Engineer: The target is the transcriptional regulator LacI/GalR-like sensor domain-containing protein from Pseudoroseomonas oryzae.

Target sequence: MVLTGDAHLPQSITLLRQARLPVVESWIFSAPIIDMAVGFDLGAAAFAMGRHLIARGYRHIGYAGYAPAENSRFLERQQGFQRALREARLSDDLLFHAEERSGFRGGRLALEALRMREPRLDAIFCSTDVFAAGLIFECQRHGIRVPVDLAVAGYGDFEIAAEIVPRLSTVRTRGYEIGQAAARLILDRAEGREAPARYDVGHELVLRESS

Starting minibinder: MSEKEALVQALVVLQMELLQYIDGGKYNEEKFKEIKEELEHMTLEEAIEEFGYVHDLYQQYAQ

Co-folded model of the target and the binder:
């Protein structure tokens, strides 16, 4: 049985425990697990993007994402990014949180809020490519040049990241590899072979013109 | 349970979860049986590939 790291139906969890089936939770790595997990270190991925922005010379770096209160994965991304800033002795408190899933509008609102708080803003890391795309669109409406006036980085390597202008620097997640690894863990358990409790497929930075 | 049966059952559950995100969250037992019948004819390698494909599609809902 494979469960995603989000919203599990309570009856599905009960049935799994009663059936004593192999369980793989996908898209998690550091959280408490039911049986087995396949994912990657979300904090390390966000930390690596933070290090990239710092290495490019940006010094007034904001974060835009959904509120972390009910989703540990958003919190892990934010904390990993903040750790990169703290290690470089930069301010790590320039944060924007959307209260609702707002898509592109969330990116527009993030630009407005973060620029108001820090006129020297020179880069923003977005916890999803959708926010980053909305932010780039708003920059275009105001004649803000990306990356010259403001660098933008995203997360997910969604299709829009390769097509938007400028093309978006982002974190490529390995969803295909996660799915194949989850299937192989189920096979190993069904055949009585050893299977690791946690499997890390890694991540990749995809650096493009937006940063 | 055989290794193939375990993978097919897990794959059917994943596809039903994805349909819930797309179609507004309603479980349909007849749809479950239809999906299961379609997937039972896969080889092990086809099922592993389908796990990869479904996770690649699902990532925008899982993140």
């Amino acid at each position: 049985m494979v469960l995603t790291g989000d919203a599990h139906l309570p009856q599905s969890i009960t049935l799994l425990r009663q059936a004593r089936l192999p369980v793989v939770e996908s898209w998690i790595f550091s959280a408490p697990i039911i049986d087995m997990a396949v994912g990657f270190d979300l904090g390390a991925a966000a930390f690596a993007m933070g290090r990239h922005l710092i290495a490019r010379g940006y010094r007034h770096i904001g974060y835009a994402g959904y509120a972390p209160a009910e989703n540990s994965r958003f919190l892990e991304r934010q904390q990993g990014f903040q750790r990169a800033l703290r290690e470089a002795r930069l301010s790590d408190d320039l944060l924007f949180h959307a209260e609702e899933r707002s898509g592109f509008r969330g990116g527009r609102l993030a630009l407005e809020a973060l620029r108001m708080r820090e006129p020297r803003l020179d880069a923003i890391f977005c916890s999803t490519d959708v926010f980053a795309a909305g932010l780039i669109f708003e920059c275009q409406r105001h004649g803000i040049r990306v990356p010259v006036d403001l660098a933008v980085a995203g997360y997910g390597d969604f299709e829009i990241a390769a097509e938007i202008v400028p093309r978006l620097s982002t974190v490529r997640t390995r969803g295909y590899e996660i799915g194949q690894a989850a299937a192989r863990l189920i096979l190993d358990r069904a055949e009585g072979r050893e299977a690791p409790a946690r499997y890390d497929v890694g991540h990749e930075l995809v650096l493009r013109e937006s940063s | 349970m055989s290794e193939k049966e375990a993978l097919v059952q897990a794959l059917v559950v994943l596809q039903m979860e994805l349909l819930q995100y797309i179609d507004g969250g309603k479980y349909n037992e007849e749809k479950f049986k239809e999906i299961k019948e379609e997937l039972e004819h896969m080889t092990l390698e086809e099922a592993i590939e389908e796990f990869g494909y479904v996770h690649d599609l699902y990532q925008q809902y899982a993140q």

Analyst: All structures and binding changes here are computed predictions, unconfirmed by measurement.

Engineer: After Gln60Met, does the binder attach better than before?

Analyst: No, it is predicted to attach about as before, so Gln60 stays. From the binder's third helix, either side chain rests against the target's Phe158, and a greasier one brings no evident benefit.

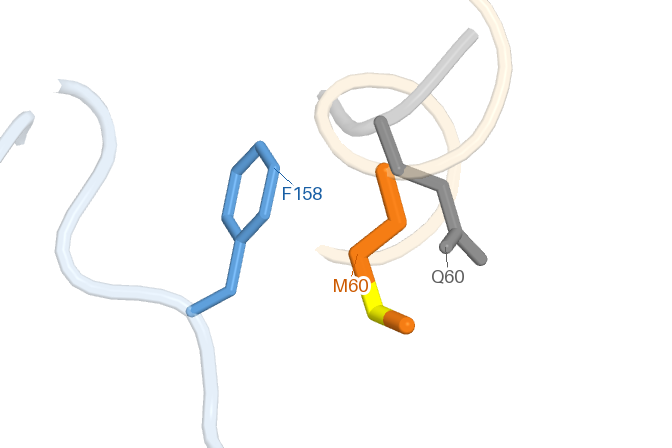
Gln60Met beside target Phe158, with the old side chain gray, the new one orange and target residues blue. Only one of the repeated predictions is pictured each time, with dashes for its possible hydrogen bonds; the discussion ignores those that don't recur across predictions.

Engineer: Give me a call on Ala62Met: keep, cut or indifferent?

Analyst: Keep; predicted binding improves, making this the working design. This residue in the binder's tail retains its contact with target Trp27 and its backbone hydrogen bond to Arg73, and now reaches Thr4. Binder Gln59 also picks up target Phe158. The longer side chain probably fills space that alanine leaves empty.

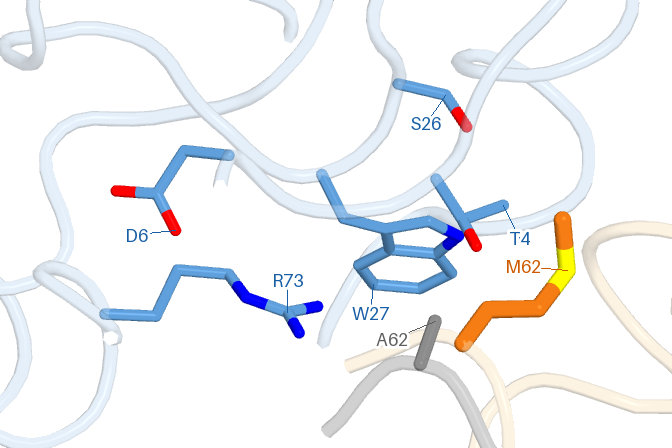
Ala62Met with target Thr4, Trp27 and Arg73.

Engineer: Which direction does binding move with Gln59Asp?

Analyst: Downward, in the prediction, so Gln59 stays. In the third helix, the shorter, charged aspartate still meets target Trp27 and hydrogen-bonds to Thr173, but loses Phe158. Binder Met62 also comes away from target Thr4 and Trp27, which may outweigh new contacts elsewhere.

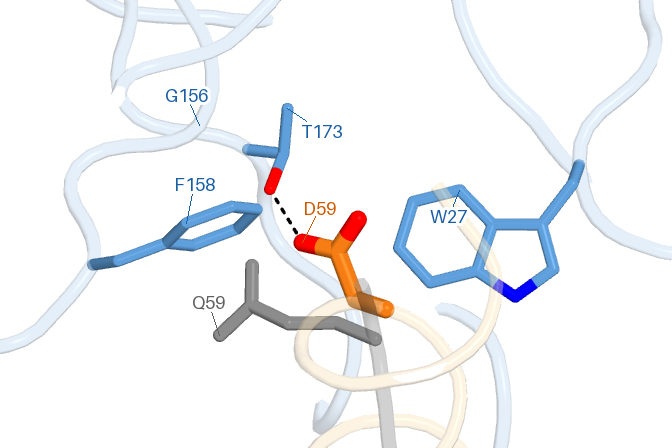
Gln59Asp with target Trp27, Phe158 and Thr173.

Engineer: Claim: Gln63Asn binds better than the working design. Agree or disagree?

Analyst: Disagree; it's modelled as about equal and is set aside. The shorter amide at the binder's end keeps the contact with target Trp27 and the hydrogen bond to Arg77, though the backbone bond to Arg73 goes.

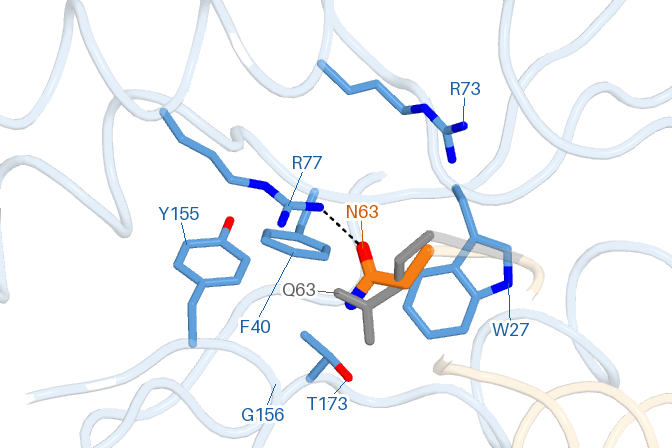
Gln63Asn with target Trp27, Arg73 and Arg77.

Engineer: Does the binder attach better with Gly25Ile?

Analyst: Yes, it is predicted to, and Ile25 joins the working design. Neither residue in this binder loop touches the target consistently, though binder Gln20 gains a contact with target Leu9. Replacing glycine might stiffen the loop, but the contacts offer no direct explanation.

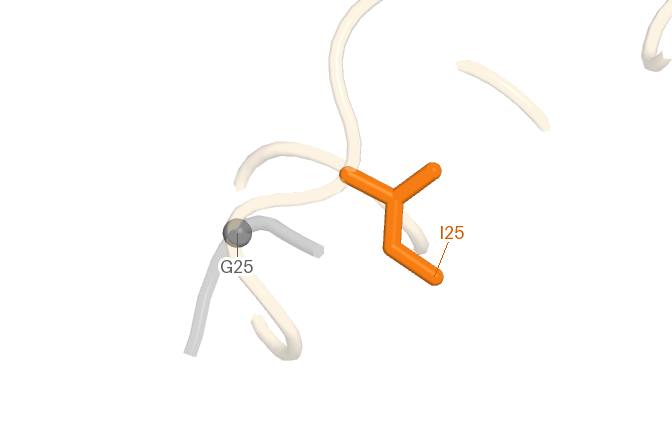
Gly25Ile, with no target residue near enough to draw.

Engineer: Keep, cut or indifferent on Tyr27Phe?

Analyst: Indifferent; computed binding is flat, so the tyrosine stays. Without its hydroxyl, this binder loop residue loses touch with target Gln11, suggesting that contact matters little.

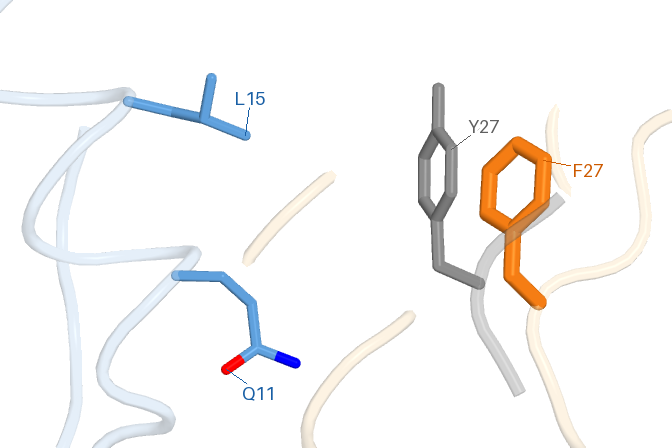
Tyr27Phe with target Gln11 and Leu15.

Engineer: Which way does binding go with Glu3Ala?

Analyst: Upward, by prediction, and Ala3 is carried forward. The glutamate in the binder's first helix lies against target Leu187 and Glu191, putting negative charges close together. Alanine gives up Leu187 but still touches Glu191, so relief of that repulsion is the likely benefit.

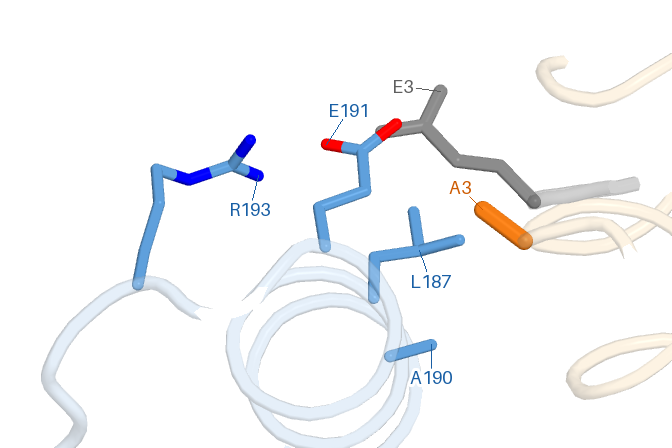
Glu3Ala with target Leu187, Glu191 and Arg193.

Engineer: Claim: Ala6Ile + Asp56Tyr + Tyr58Leu beats the working design. Agree or disagree?

Analyst: Agree, it is predicted to bind better, and all three swaps stay. In the first helix, Ala6 only grazes target Ile186 and Ala190, whereas isoleucine settles against the nonpolar Leu21, Pro22 and Ala190. In the third helix, Tyr56 meets target Tyr176 as the aspartate does, and Leu58 brushes target Thr4 where the tyrosine has no lasting contact. Better hydrophobic coverage is plausible, but no single swap can take the credit.

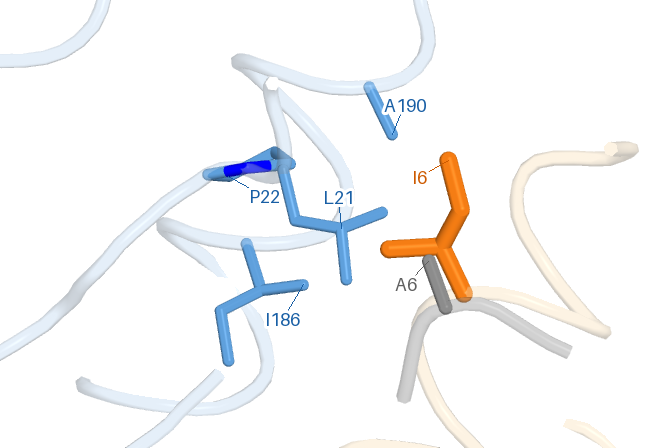
Ala6Ile with target Leu21, Pro22, Ile186 and Ala190.

Engineer: After Tyr53Asp, does the binder attach better?

Analyst: No, modelled binding is about as before, and Tyr53 remains. Aspartate at this third-helix position makes fuller contact with target Tyr176, which tyrosine only skims, but binder Phe51 loses target Gly179. These and other shifts may cancel out.

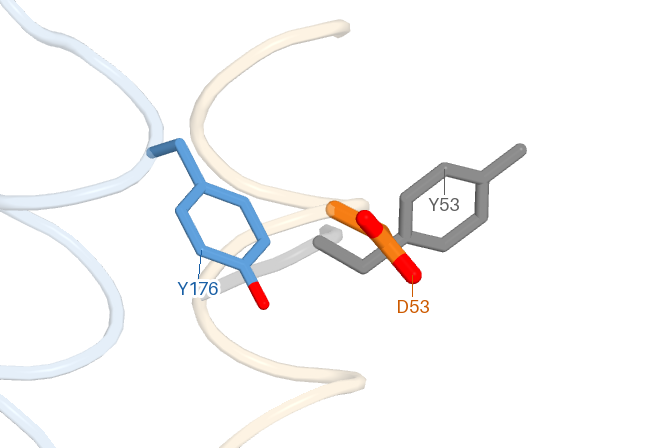
Tyr53Asp beside target Tyr176.

Engineer: Your call on Glu17Tyr + Tyr53Trp + Leu58Trp: keep, cut or indifferent?

Analyst: Cut; predicted binding worsens. In the first helix, Tyr17 preserves glutamate's hydrogen bond to target Thr4 and adds contact with Leu9. Binder Trp58 meets Thr4 more fully than leucine does, while Trp53 still hardly reaches target Tyr176. The contacts don't explain the decline, though bulky rings might crowd each other around Thr4.

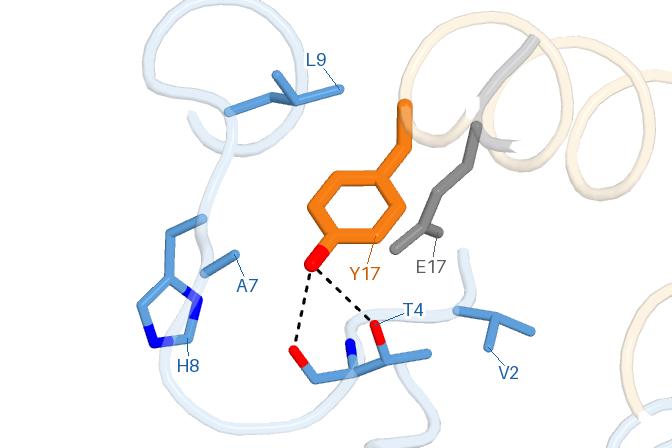
Glu17Tyr with target Val2, Thr4 and Leu9.

Engineer: Which direction does binding move with Gln60Lys?

Analyst: Nowhere; the prediction stays flat, and Gln60 is retained. Lysine lies against target Phe158 just as glutamine and methionine do. That ring seems to accept a long side chain whether its tip is polar, nonpolar or positive.

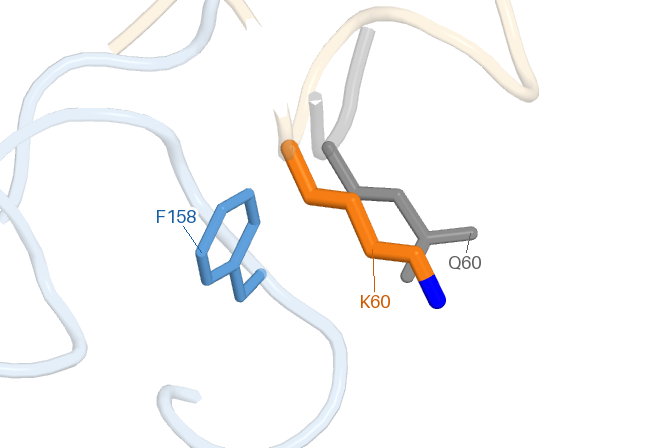
Gln60Lys beside target Phe158.

Engineer: Claim: Gln9Leu makes a better binder. Agree or disagree?

Analyst: Disagree; expected binding is about equal, so Gln9 stays. Leucine reaches from the first helix to the target's Met1, where glutamine has no stable contact, but the addition appears to count for little.

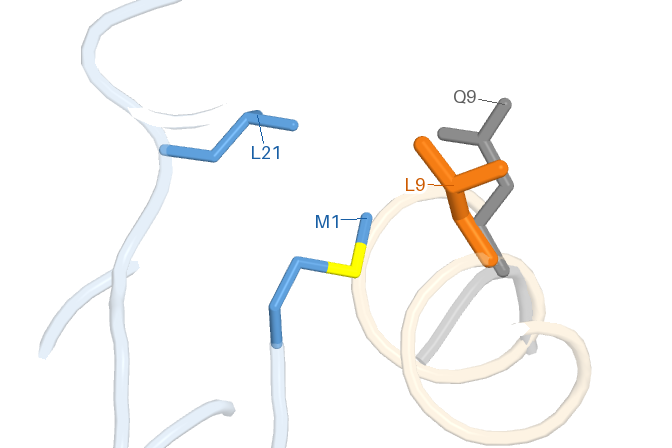
Gln9Leu with target Met1 and Leu21.

Engineer: Does Gln63Asn improve attachment in the current working design?

Analyst: No, it is again predicted to be about the same, and is left out. Here Gln63 makes backbone hydrogen bonds to target Arg73 and Arg77 and touches Phe158. Asparagine keeps Phe158 but trades the arginines for contact with Gly156 and a hydrogen bond to Thr173. The tail seems to have comparable ways to settle.

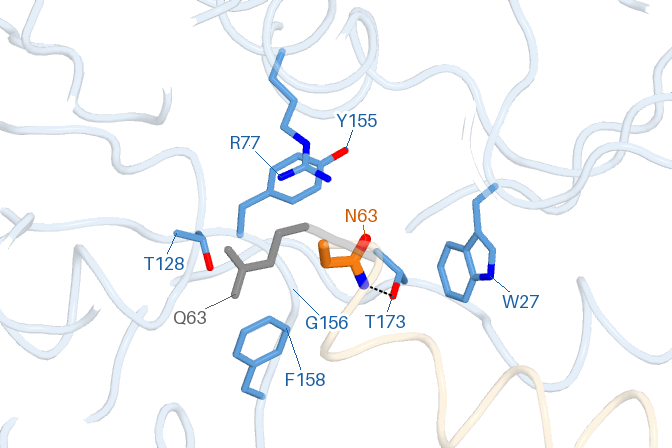
Gln63Asn with target Arg77, Gly156, Phe158 and Thr173.

Engineer: Keep, cut or indifferent on Val13Ala?

Analyst: Indifferent; modelled binding is flat, and Val13 remains. Alanine still reaches the target's Met1 from the first helix, so valine's extra bulk looks dispensable.

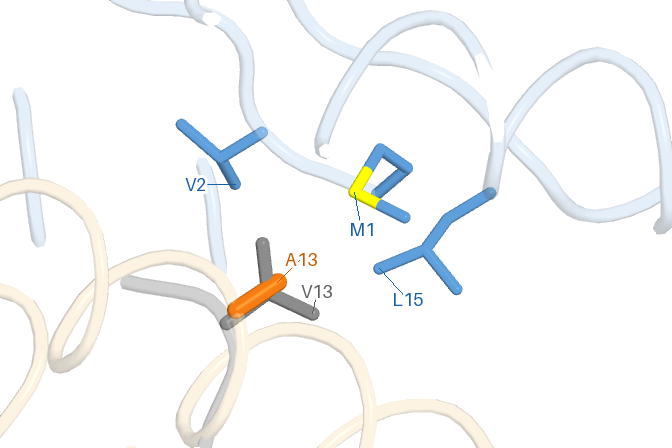
Val13Ala with target Met1, Val2 and Leu15.

Engineer: Where does binding go with Gly52Met + His55Tyr + Gln59Leu?

Analyst: Steeply downward in the prediction, so all three third-helix swaps are dropped. Methionine presses against target Tyr176 and Gln180, which glycine only brushes. Tyrosine keeps histidine's hydrogen bond to target Ser26 but exchanges Trp27 and Gly175 for Val2 and Ala182. Leucine cannot make glutamine's hydrogen bonds to target Thr173 and the Gly175 backbone. Binder Ile48 also loses target Gln180 and Ala183. Added bulk may shift a close-fitting helix, and the lost bonds may hurt, but the swaps' effects can't be separated.

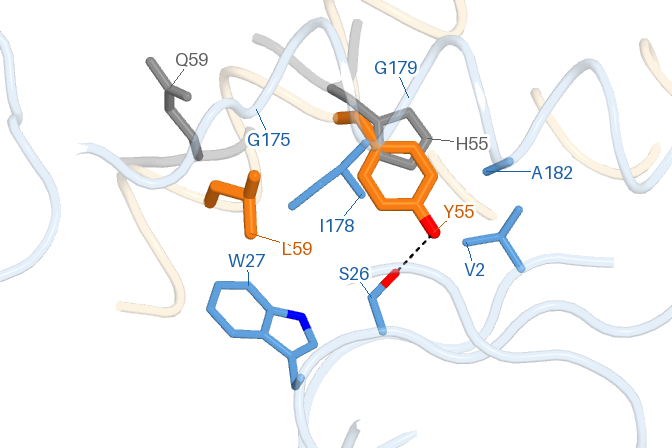
His55Tyr + Gln59Leu with target Val2, Ser26, Trp27, Gly175 and Ala182.

Engineer: Claim: Gln59Asp improves the working design as it now stands. Agree or disagree?

Analyst: Disagree; this time it's predicted to be about equal, and Gln59 stays. Aspartate keeps the hydrogen bond to target Thr173 and replaces the one to the Gly175 backbone with one to Trp27. Binder Met62 loses no contacts here, so the earlier penalty may depend on the surrounding design.

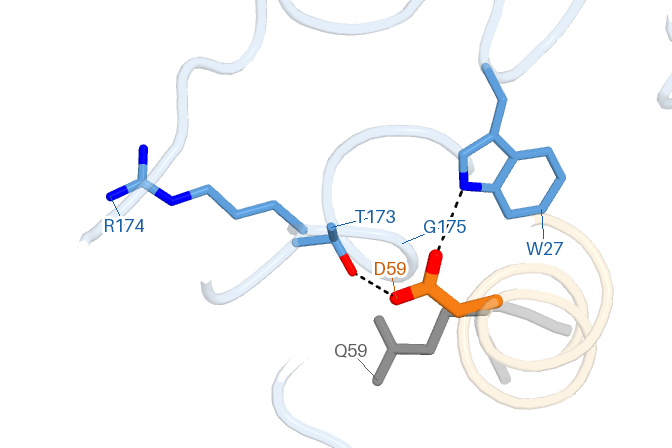
Gln59Asp with target Trp27, Thr173 and Gly175.

Engineer: After Leu7Ser, does the binder attach better?

Analyst: No, it is predicted to attach far less well, so Leu7 stays. From the first helix, leucine nestles among target Ala183, Ile186 and Leu187. Small, polar serine scarcely reaches the latter two, and binder Leu44 also loses target Leu187. The swap probably leaves this hydrophobic patch poorly covered.

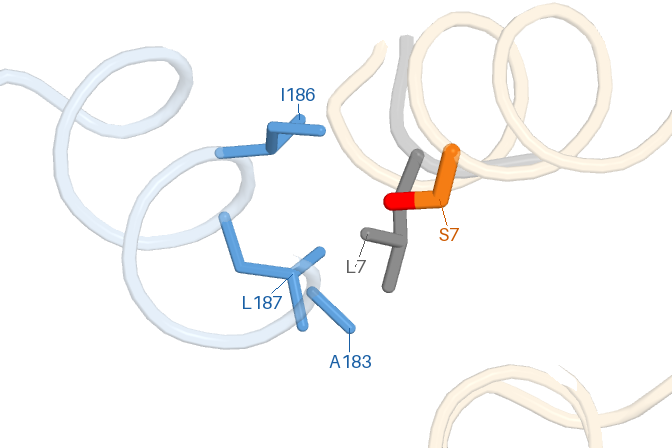
Leu7Ser with target Ala183, Ile186 and Leu187.

Engineer: Which design comes out best overall?

Analyst: The one carrying Glu3Ala + Ala6Ile + Gly25Ile + Asp56Tyr + Tyr58Leu + Ala62Met. It is predicted to bind far better than the start, with a confidently modelled interface.

Its sequence: MSAKEILVQALVVLQMELLQYIDGIKYNEEKFKEIKEELEHMTLEEAIEEFGYVHYLLQQYMQ

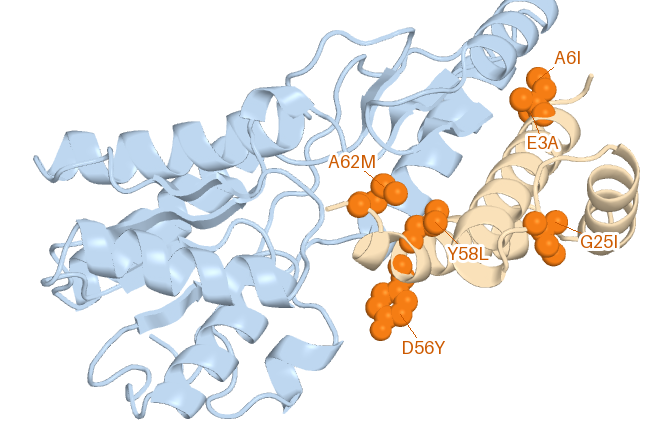
The whole final complex, with the target pale blue, the binder pale orange and side chains that differ from the start as orange spheres.

Engineer: What does this target want from a binder?

Analyst: The predictions favor hydrophobic cover for target Ala183, Ile186 and Leu187, supplied by binder Leu7 alongside Leu44, Ile48 and Phe51, though only Leu7 is probed directly. Nearby, they favor a small, uncharged residue at binder position 3, and Ile6 as part of a set with Tyr56 and Leu58.

Around target Trp27, they favor the long, nonpolar Met62. The best design also keeps a tiny Gly52, with His55 and Gln59 hydrogen-bonding to target Ser26 and Thr173 respectively. Away from the interface, Ile25 is preferred to glycine, while binder positions 9, 13, 27, 53, 60 and 63 tolerate the single swaps tried.

The predictions argue against a small polar residue at binder position 7, a negative charge beside target Glu191, the combined large aromatics at 17, 53 and 58, and enlarging 52 and 55 while removing the hydrogen bonds at 59.